# Side-chain changes in a nanobody against a bacterial YdhG-like domain-containing protein

The target, a bacterial YdhG-like domain-containing protein: MSAEVAAYIAALLPAFRDAALTLRAEIAALLPDHIECMSYAMPGFRAPGKAGKMVVGYAAFKHHLGLYPHSGSIIPQINCAPFKTSRSGVLFTPDSPLPPALIEQIIRARQRELAKPAAK

The starting binder, a nanobody (VHH): QWQLVESGGGLVQAGGSLRLSCTASGFDVEDYFMAWYRQTAGNEREWVAFISFYDITTYAKSVKGRFTISRDNAKNTVYLQMNSLKPEDTAVYYCATLILDPDLNLHGHWGQGTPVTVSS

Modelled complex:
């Protein structure tokens, strides 16, 4: 865990800290070779290499947390019920964590998006 | 429009103190995760301190015990009190917000920076 990400999580209330650490661990297990960083002022993981793009990030707010695949095209294509969604993310609380299968589905969809070759 | 304006930088002798200020307009600092970063020439910005919207603070190892981040919500201002300054603290210091609402494409915001020089 990067020192900056650890410090971000340590500044959360205990229940949100535990939720963030659990989510972070699940993401890290799915992305073992990815680079942890703060991007767009949220913790997350980017693809390896100097030009690697963000695959996924997460953030805590006053009353919820969010998982964000750094694309407005991913969440609308996925059934996230019963969790609330936005264009860029899926929302959850410490008492209602995201299922691991949903986390993986979102991450793999972002990876597929990033693997597409540039249009002609 | 959202703005952050840093002030309070300058030249100080090693062992001395400075207090940096960061005044926000367009948003309330009490609602956001706020940060100080610093940057030396030819290097990436280095995280210094966080203050969460719950007033929980965290610090980089290099400054812990010497620097204190705080905020005054009535003045819409974030502070960095820097004590026992070392030449290695010489940098441009930046105030920042962390991500506010990814769906509105509101990114973290940076001020213009305030230079600090610590002479031996």
């Amino acid at each position: 865990m990067s020192a900056e990400v650890a410090a971000y999580i340590a500044a959360l209330l205990p229940a949100f800290r535990d939720a963030a650490l659990t989510l972070r661990a699940e993401i890290a297990a799915l992305l073992p070779d990815h680079i942890e960083c703060m991007s767009y002022a949220m913790p997350g993981f980017r693809a390896p290499g100097k030009a690697g793009k963000m695959v996924v990030g997460y953030a805590a707010f006053k009353h919820h947390l969010g998982l964000y695949p750094h694309s407005g095209s991913i969440i609308p294509q996925i059934n996230c019920a019963p969790f609330k969604t936005s264009r860029s993310g899926v929302l959850f609380t410490p008492d209602s964590p995201l299922p691991p299968a949903l986390i993986e589905q979102i991450i793999r969809a972002r990876q597929r998006e990033l693997a597409k070759p540039a249009a002609k | 429009q959202w703005q952050l304006v840093e002030s309070g930088g300058g030249l100080v002798q090693a062992g001395g103190s400075l207090r940096l200020s960061c005044t926000a307009s367009g948003f309330d600092v009490e609602d956001y995760f706020m940060a100080w970063y610093r940057q030396t020439a030819g290097n990436e910005r280095e995280w210094v301190a966080f203050i969460s919207f719950y007033d929980i603070t965290t610090y980089a190892k290099s400054v812990k015990g010497r620097f204190t981040i705080s905020r005054d919500n009535a003045k819409n201002t974030v502070y960095l009190q820097m004590n026992s300054l070392k030449p290695e603290d010489t940098a441009v210091y930046y105030c920042a917000t962390l991500i506010l609402d990814p769906d509105l494409n509101l990114h973290g915001h940076w001020g213009q920076g305030t230079p600090v020089t610590v002479s031996s």

In the starting complex, the binder's CDR2, its Phe33 and nearby framework residues cover a largely helical stretch of the target from Glu4 to Leu13. CDR1 and CDR2 also meet the target loop carrying Phe61 and Lys62, while CDR3 reaches target Tyr40 to Met42 and the loop from Ser86 to Ser88. Residues are numbered sequentially along each chain, not by an antibody scheme.

All structures and outcomes here are computed predictions, and none has been tested experimentally. Each variant makes one change to the baseline, meaning the best design up to that point.

## D31G

Gain, loss or no change from D31G in CDR1? A predicted gain, and the variant becomes the baseline. Binder Asp31 forms a salt bridge with target Lys62, whereas glycine makes no lasting contact. The contacts do not explain the benefit, though glycine's backbone freedom may let CDR1 settle more comfortably.

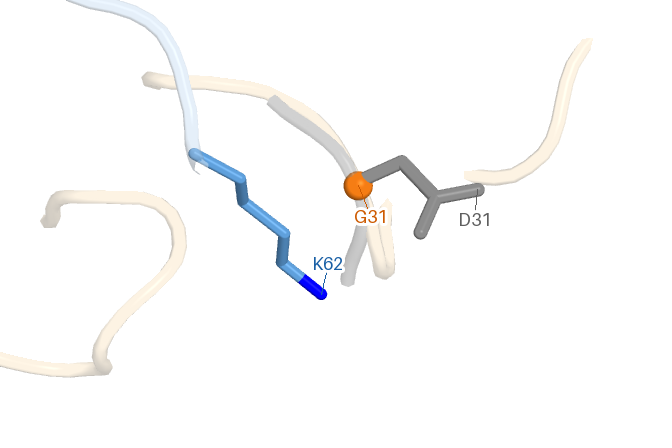
D31G beside target Lys62, with the old side chain in gray, the new residue in orange and the target in blue. Only one of the repeated predictions is pictured each time, with dashes for its possible hydrogen bonds; the text goes by what most predictions agree on, which may be fewer bonds.

## T97L

How does T97L in CDR3 alter the way the binder recognises the target? Predicted recognition worsens, so Thr97 stays. The threonine only grazes target Tyr40, and leucine only grazes target Ala41, while binder Pro102 gains packing against target Met42. These contacts offer no clear cause; the larger side chain may fit poorly at the base of the loop.

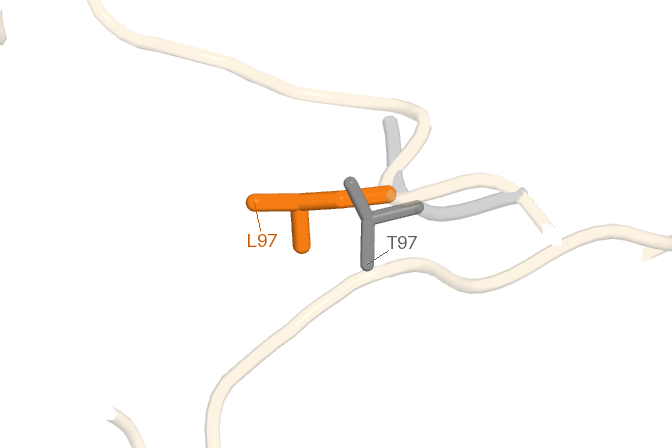
T97L, with no target residue near enough to be drawn.

## Y54F

Would you expect Y54F in CDR2 to help this binder engage the target? No, it is predicted to hinder engagement, and Tyr54 is retained. The tyrosine rests against target Leu13 and hydrogen-bonds to the backbone of target Lys62. Phenylalanine packs against both but lacks the hydroxyl, suggesting that the lost bond is worth more than the added packing.

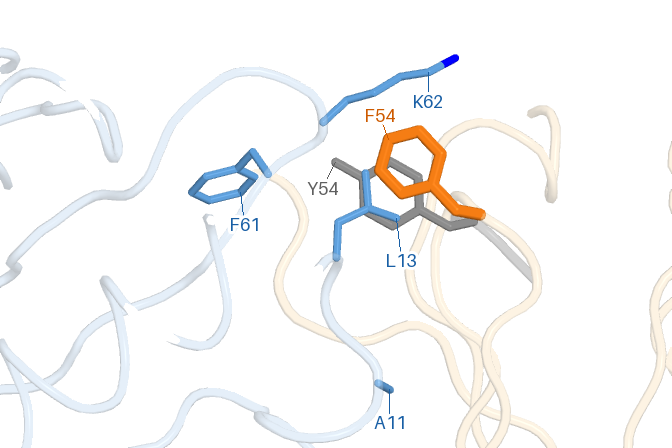
Y54F among target Ala11, Leu13, Phe61 and Lys62.

## F53L

Does F53L in CDR2 bring a gain, a loss or no change? Essentially no change is predicted, and the baseline keeps Phe53. Its ring lies against target Ala60, Phe61 and Lys62, while leucine reaches only Lys62. Since the smaller footprint does about as well, the ring's extra packing probably brings little net benefit.

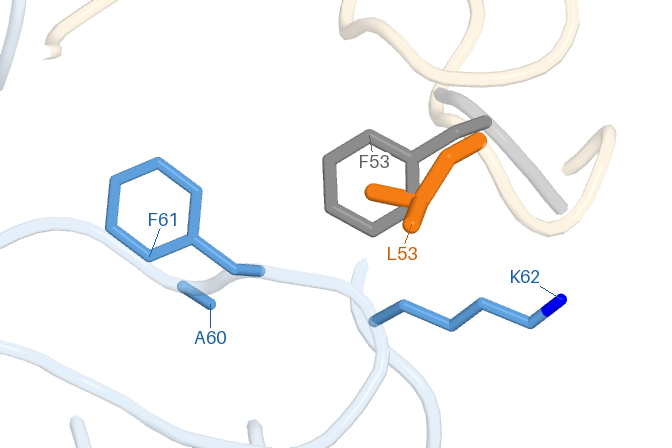
F53L next to target Ala60, Phe61 and Lys62.

## L98N

What does L98N in CDR3 do to recognition of the target? Recognition improves in the model, and Asn98 is carried forward. Leucine packs against target Tyr40, whereas asparagine lightly brushes target Ser39 to Met42 and Phe61.

Elsewhere, binder Tyr32 gains packing with target Phe61, and binder Tyr37 now lies against target Tyr40 and hydrogen-bonds to its backbone. A compact polar residue at position 98 may allow a pose that brings these tyrosines into play.

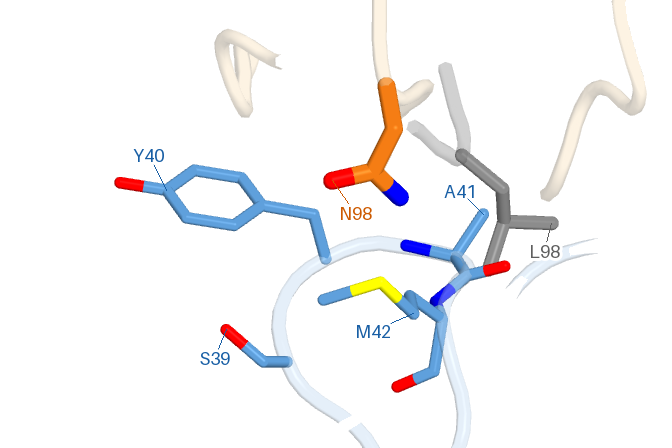
L98N near target Ser39, Tyr40, Ala41 and Met42, with the old binder laid onto the new pose.

## F33W

Should F33W in CDR1 help the binder engage the target? No, predicted engagement is far worse, so Phe33 remains. The phenylalanine sits against target Tyr8, Ala11 and Leu12, a largely nonpolar patch suited to its ring. With tryptophan, the binder cannot be placed reliably, so the new contacts are unknown. The larger double ring plausibly does not fit.

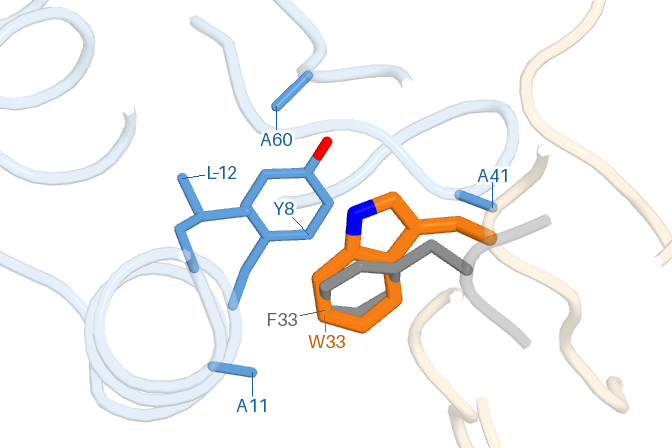
F33W with target Tyr8, Ala11, Leu12, Ala41 and Ala60.

## G108D

Gain, loss or no change from G108D in CDR3? A large predicted loss, and Gly108 stays. Glycine scarcely meets target Tyr40, while aspartate packs against it. Binder Tyr37 loses both its contacts with that tyrosine and bonds to target Glu4 instead, and binder Leu104 leaves target Lys84.

New packing by binder Phe50 on target Glu4 and binder Asn98 on target Ala41 does not compensate. A charged side chain in the space glycine leaves open may push the binder into a poorer pose.

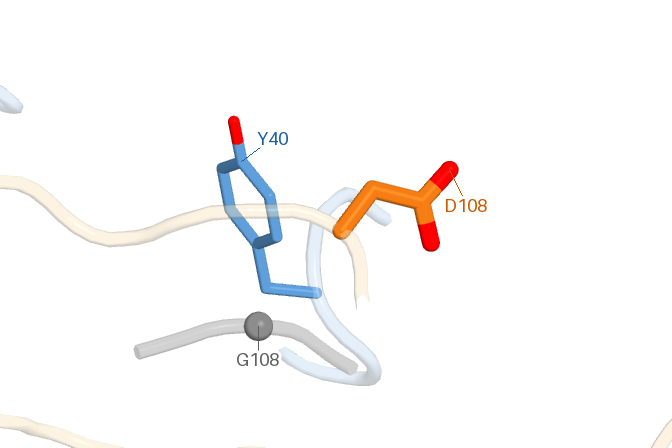
G108D beside target Tyr40, with the old binder superimposed on the new pose.

## Y32R

How does Y32R in CDR1 alter recognition? Modelled recognition worsens sharply, and the baseline keeps Tyr32. Its ring packs against target Phe61, whereas arginine finds no stable partner. Binder Asn98 gains a hydrogen bond to the backbone of target Tyr40, but binder Tyr37 loses its bond and packing there. A flexible, charged chain seems a poor substitute for contact between two aromatic rings.

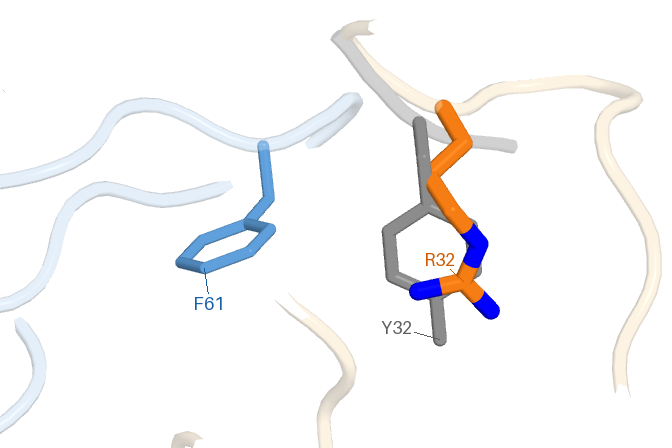
Y32R next to target Phe61.

## L106Y

Would you expect L106Y in CDR3 to aid engagement? No, it is expected to hinder it, so Leu106 is retained. Leucine nestles against target Met42, Phe61 and Tyr68, and its backbone hydrogen-bonds to target Ser88.

Tyrosine keeps most of this, adding packing with target Ser88 and a hydrogen bond to target His70, and binder Asn105 gains a bond to that serine. Contact with target Phe61 disappears, however, so leucine's hydrophobic fit may matter more than the extra polar contacts.

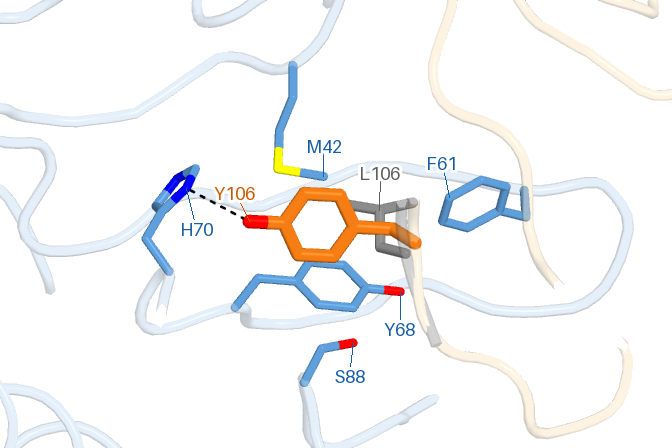
L106Y among target Met42, Phe61, Tyr68, His70 and Ser88.

## F53Q

Is F53Q in CDR2 a gain, a loss or neither? It is a predicted gain, and Gln53 joins the baseline. Phenylalanine offers only packing against target Ala60, Phe61 and Lys62. Glutamine still lies against Phe61 and also hydrogen-bonds to the target backbone at Ala60 and Phe61. Its amide probably satisfies backbone groups that neither phenylalanine nor leucine can pair with.

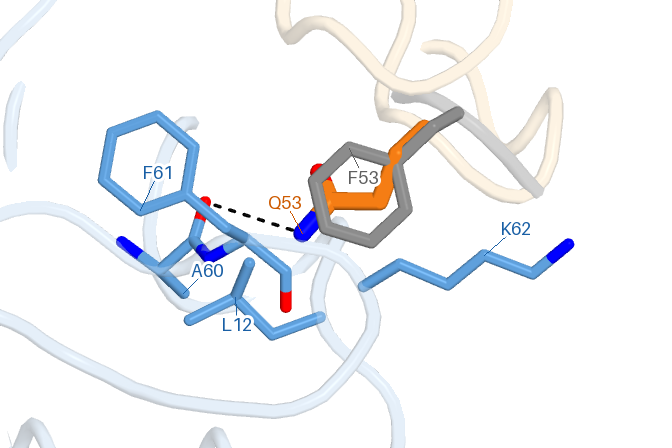
F53Q with target Leu12, Ala60, Phe61 and Lys62.

## L106P

How does L106P in CDR3 affect recognition of the target? Predicted recognition becomes far worse, and Leu106 stays. Proline holds no lasting contact, giving up the packing with target Met42, Phe61 and Tyr68 and the backbone bond to target Ser88. Binder Phe33 also loses target Leu12, and binder Tyr37 loses target Tyr40. Proline restricts the backbone and has no amide hydrogen, so it may distort the loop.

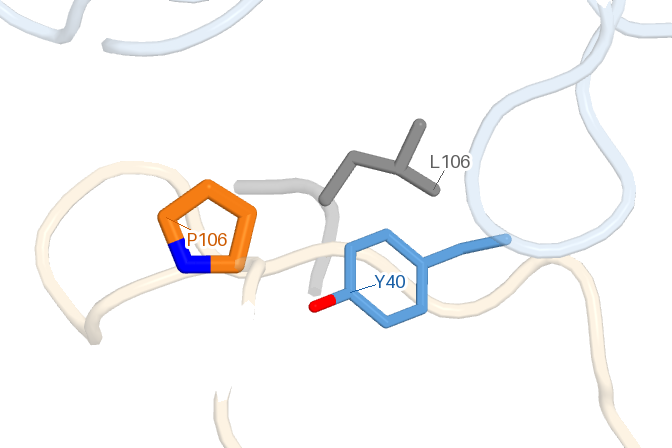
L106P and target Tyr40, with the old binder overlaid on the new pose.

## N105A

Is N105A in CDR3 likely to help the binder engage? No, engagement seems unaffected in the model, and the baseline keeps Asn105. Asparagine hydrogen-bonds to target Ser86 and to the backbone of target Arg87 and Ser88, while alanine merely skims the two serines. Those bonds may do little more than replace bonds the same groups would make with water.

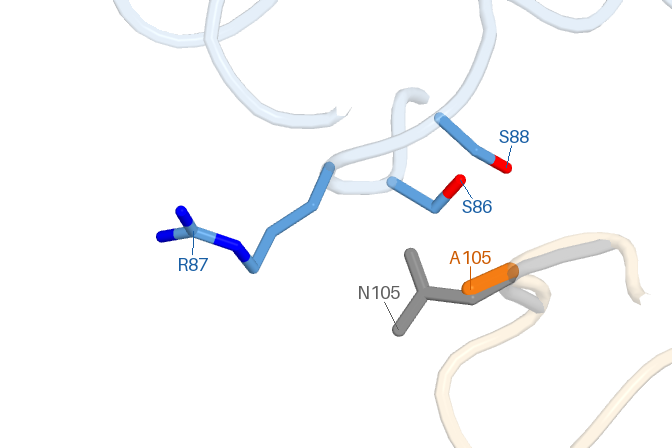
N105A beside target Ser86, Arg87 and Ser88.

## N98D

Gain, loss or no change from N98D in CDR3? No appreciable change is predicted, so Asn98 remains. In the current baseline it hydrogen-bonds to the target backbone at Ser39, Ala41 and Met42. Aspartate keeps the last two bonds and packs against Ala41. The two side chains are similar in size and both accept hydrogen bonds, which may be what this position needs.

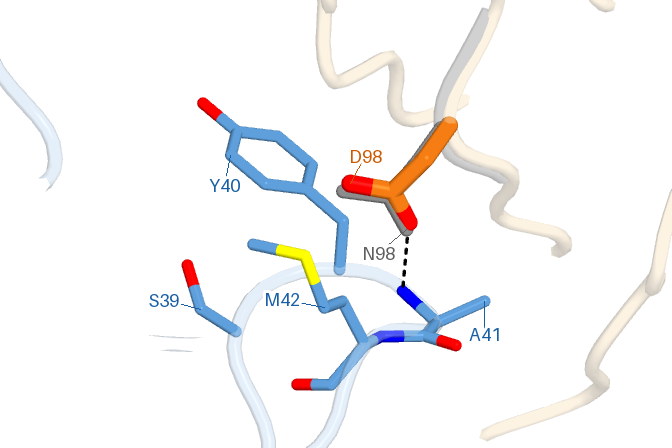
N98D alongside target Ser39, Tyr40, Ala41 and Met42.

## Q53E

How does Q53E in CDR2 alter the way the target is recognised? Recognition is predicted to worsen greatly, and Gln53 is retained. Glutamine's bonds to the target backbone at Ala60 and Phe61, and its packing on Phe61, give way to a bond to the backbone of target Lys62.

CDR3 gains some packing, but binder Phe33 loses target Leu12, binder Tyr37 stops packing against target Tyr40, and binder Leu104 loses its bond to target Ser86. Glutamate is charged and cannot donate a hydrogen bond as the amide does, which probably makes it a poor match here.

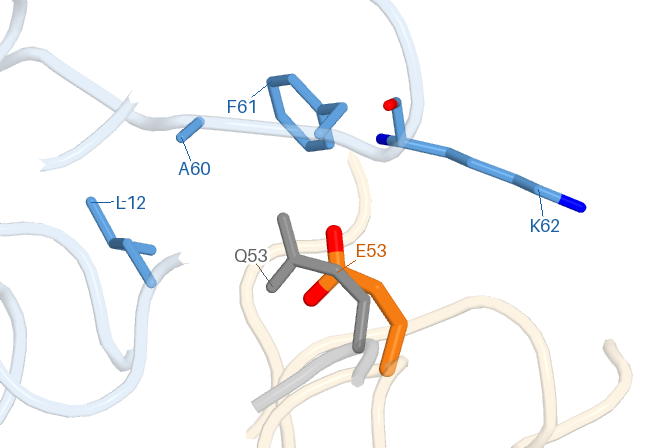
Q53E near target Leu12, Ala60, Phe61 and Lys62.

## I56W

Would you expect I56W in CDR2 to help engagement? No, it is predicted to hinder it severely, so Ile56 stays. Isoleucine rests on target Ala11. Tryptophan keeps that contact and reaches target Leu13, but binder Tyr37 no longer packs against target Tyr40. Making room for the bulky ring may shift the binder at the expense of the wider interface.

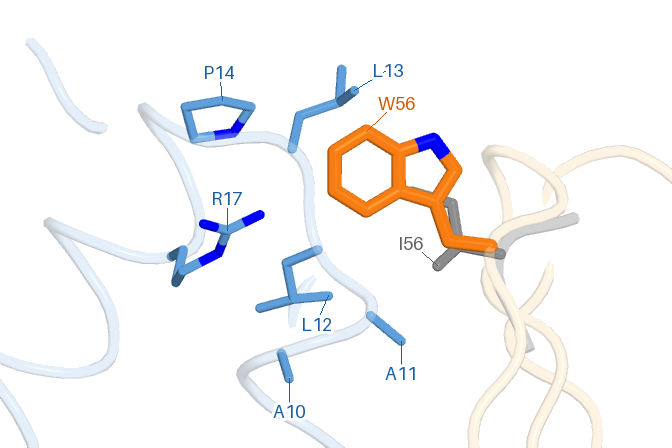
I56W with target Ala10, Ala11, Leu12, Leu13, Pro14 and Arg17.

## T97W

Does T97W in CDR3 give a gain, a loss or no change? A large computed loss, and the baseline keeps Thr97. Threonine has only glancing contact with target Tyr40 and Ala41, and tryptophan with Tyr40 alone. Elsewhere, binder Tyr37 loses its hold on target Tyr40, and binder Asn105 loses its bond to the backbone of target Ser88. As with leucine here, added bulk may act indirectly by disturbing the base of CDR3.

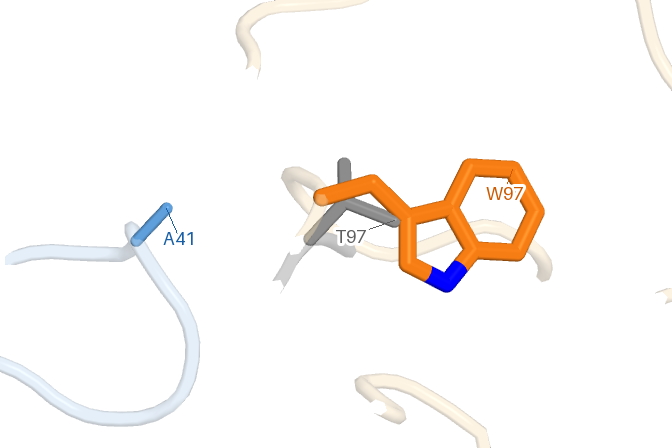
T97W next to target Ala41.

## N98W

What does N98W in CDR3 do to recognition? Modelled recognition is far worse, and Asn98 remains. Tryptophan packs broadly against target Ser39 to Met42 and His70, but of asparagine's bonds to the target backbone it keeps only the one to Ser39. Binder Tyr32 also loses target Phe61. Since leucine too fares worse than asparagine, while aspartate matches it, the site appears to prefer a small polar group.

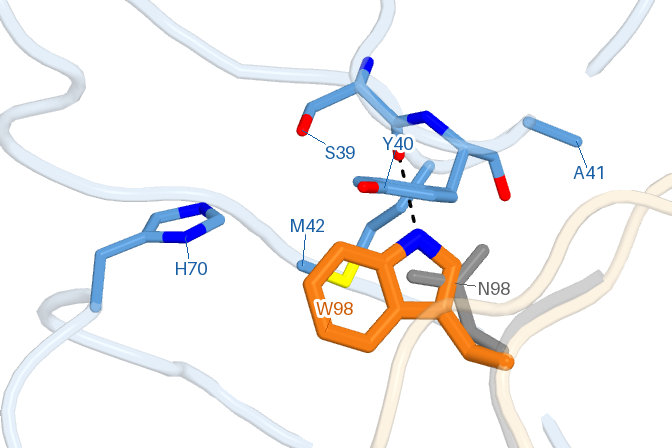
N98W among target Ser39, Tyr40, Ala41, Met42 and His70.

## The resulting design

The best design carries D31G, L98N and F53Q. It is predicted to be far better than the start, and its interface is modelled with confidence.

Its sequence: QWQLVESGGGLVQAGGSLRLSCTASGFDVEGYFMAWYRQTAGNEREWVAFISQYDITTYAKSVKGRFTISRDNAKNTVYLQMNSLKPEDTAVYYCATNILDPDLNLHGHWGQGTPVTVSS

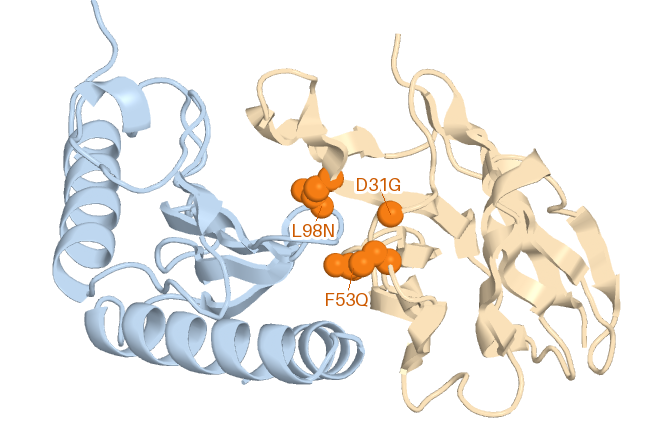
The whole final complex, with the target in pale blue, the binder in pale orange and the side chains that differ from the start as orange spheres.

## What this target wants from a binder

The predictions favor well-sized hydrophobic and aromatic side chains on the target's nonpolar patches: binder Phe33 on target Tyr8, Ala11 and Leu12; binder Ile56 on target Ala11; binder Tyr32 on target Phe61; and binder Leu106 on target Met42, Phe61 and Tyr68. They also favor poses that hold binder Tyr37 against target Tyr40. Every variant losing that packing fares far worse, although none changes Tyr37 itself.

Where the target offers backbone groups, the predictions favor hydrogen-bonding partners on the binder: a neutral glutamine at 53, the tyrosine hydroxyl at 54, and asparagine or aspartate at 98. Other polar contacts appear dispensable, since glycine outperforms the salt-bridging aspartate at binder position 31 and alanine is tolerated at 105.

The binder changes to avoid, on these predictions, are tryptophan at 33, 56 or 98, extra bulk at 97, arginine at 32, glutamate at 53, aspartate at 108, and tyrosine or proline at 106. A larger side chain can add contacts locally and still leave the modelled interface worse as a whole.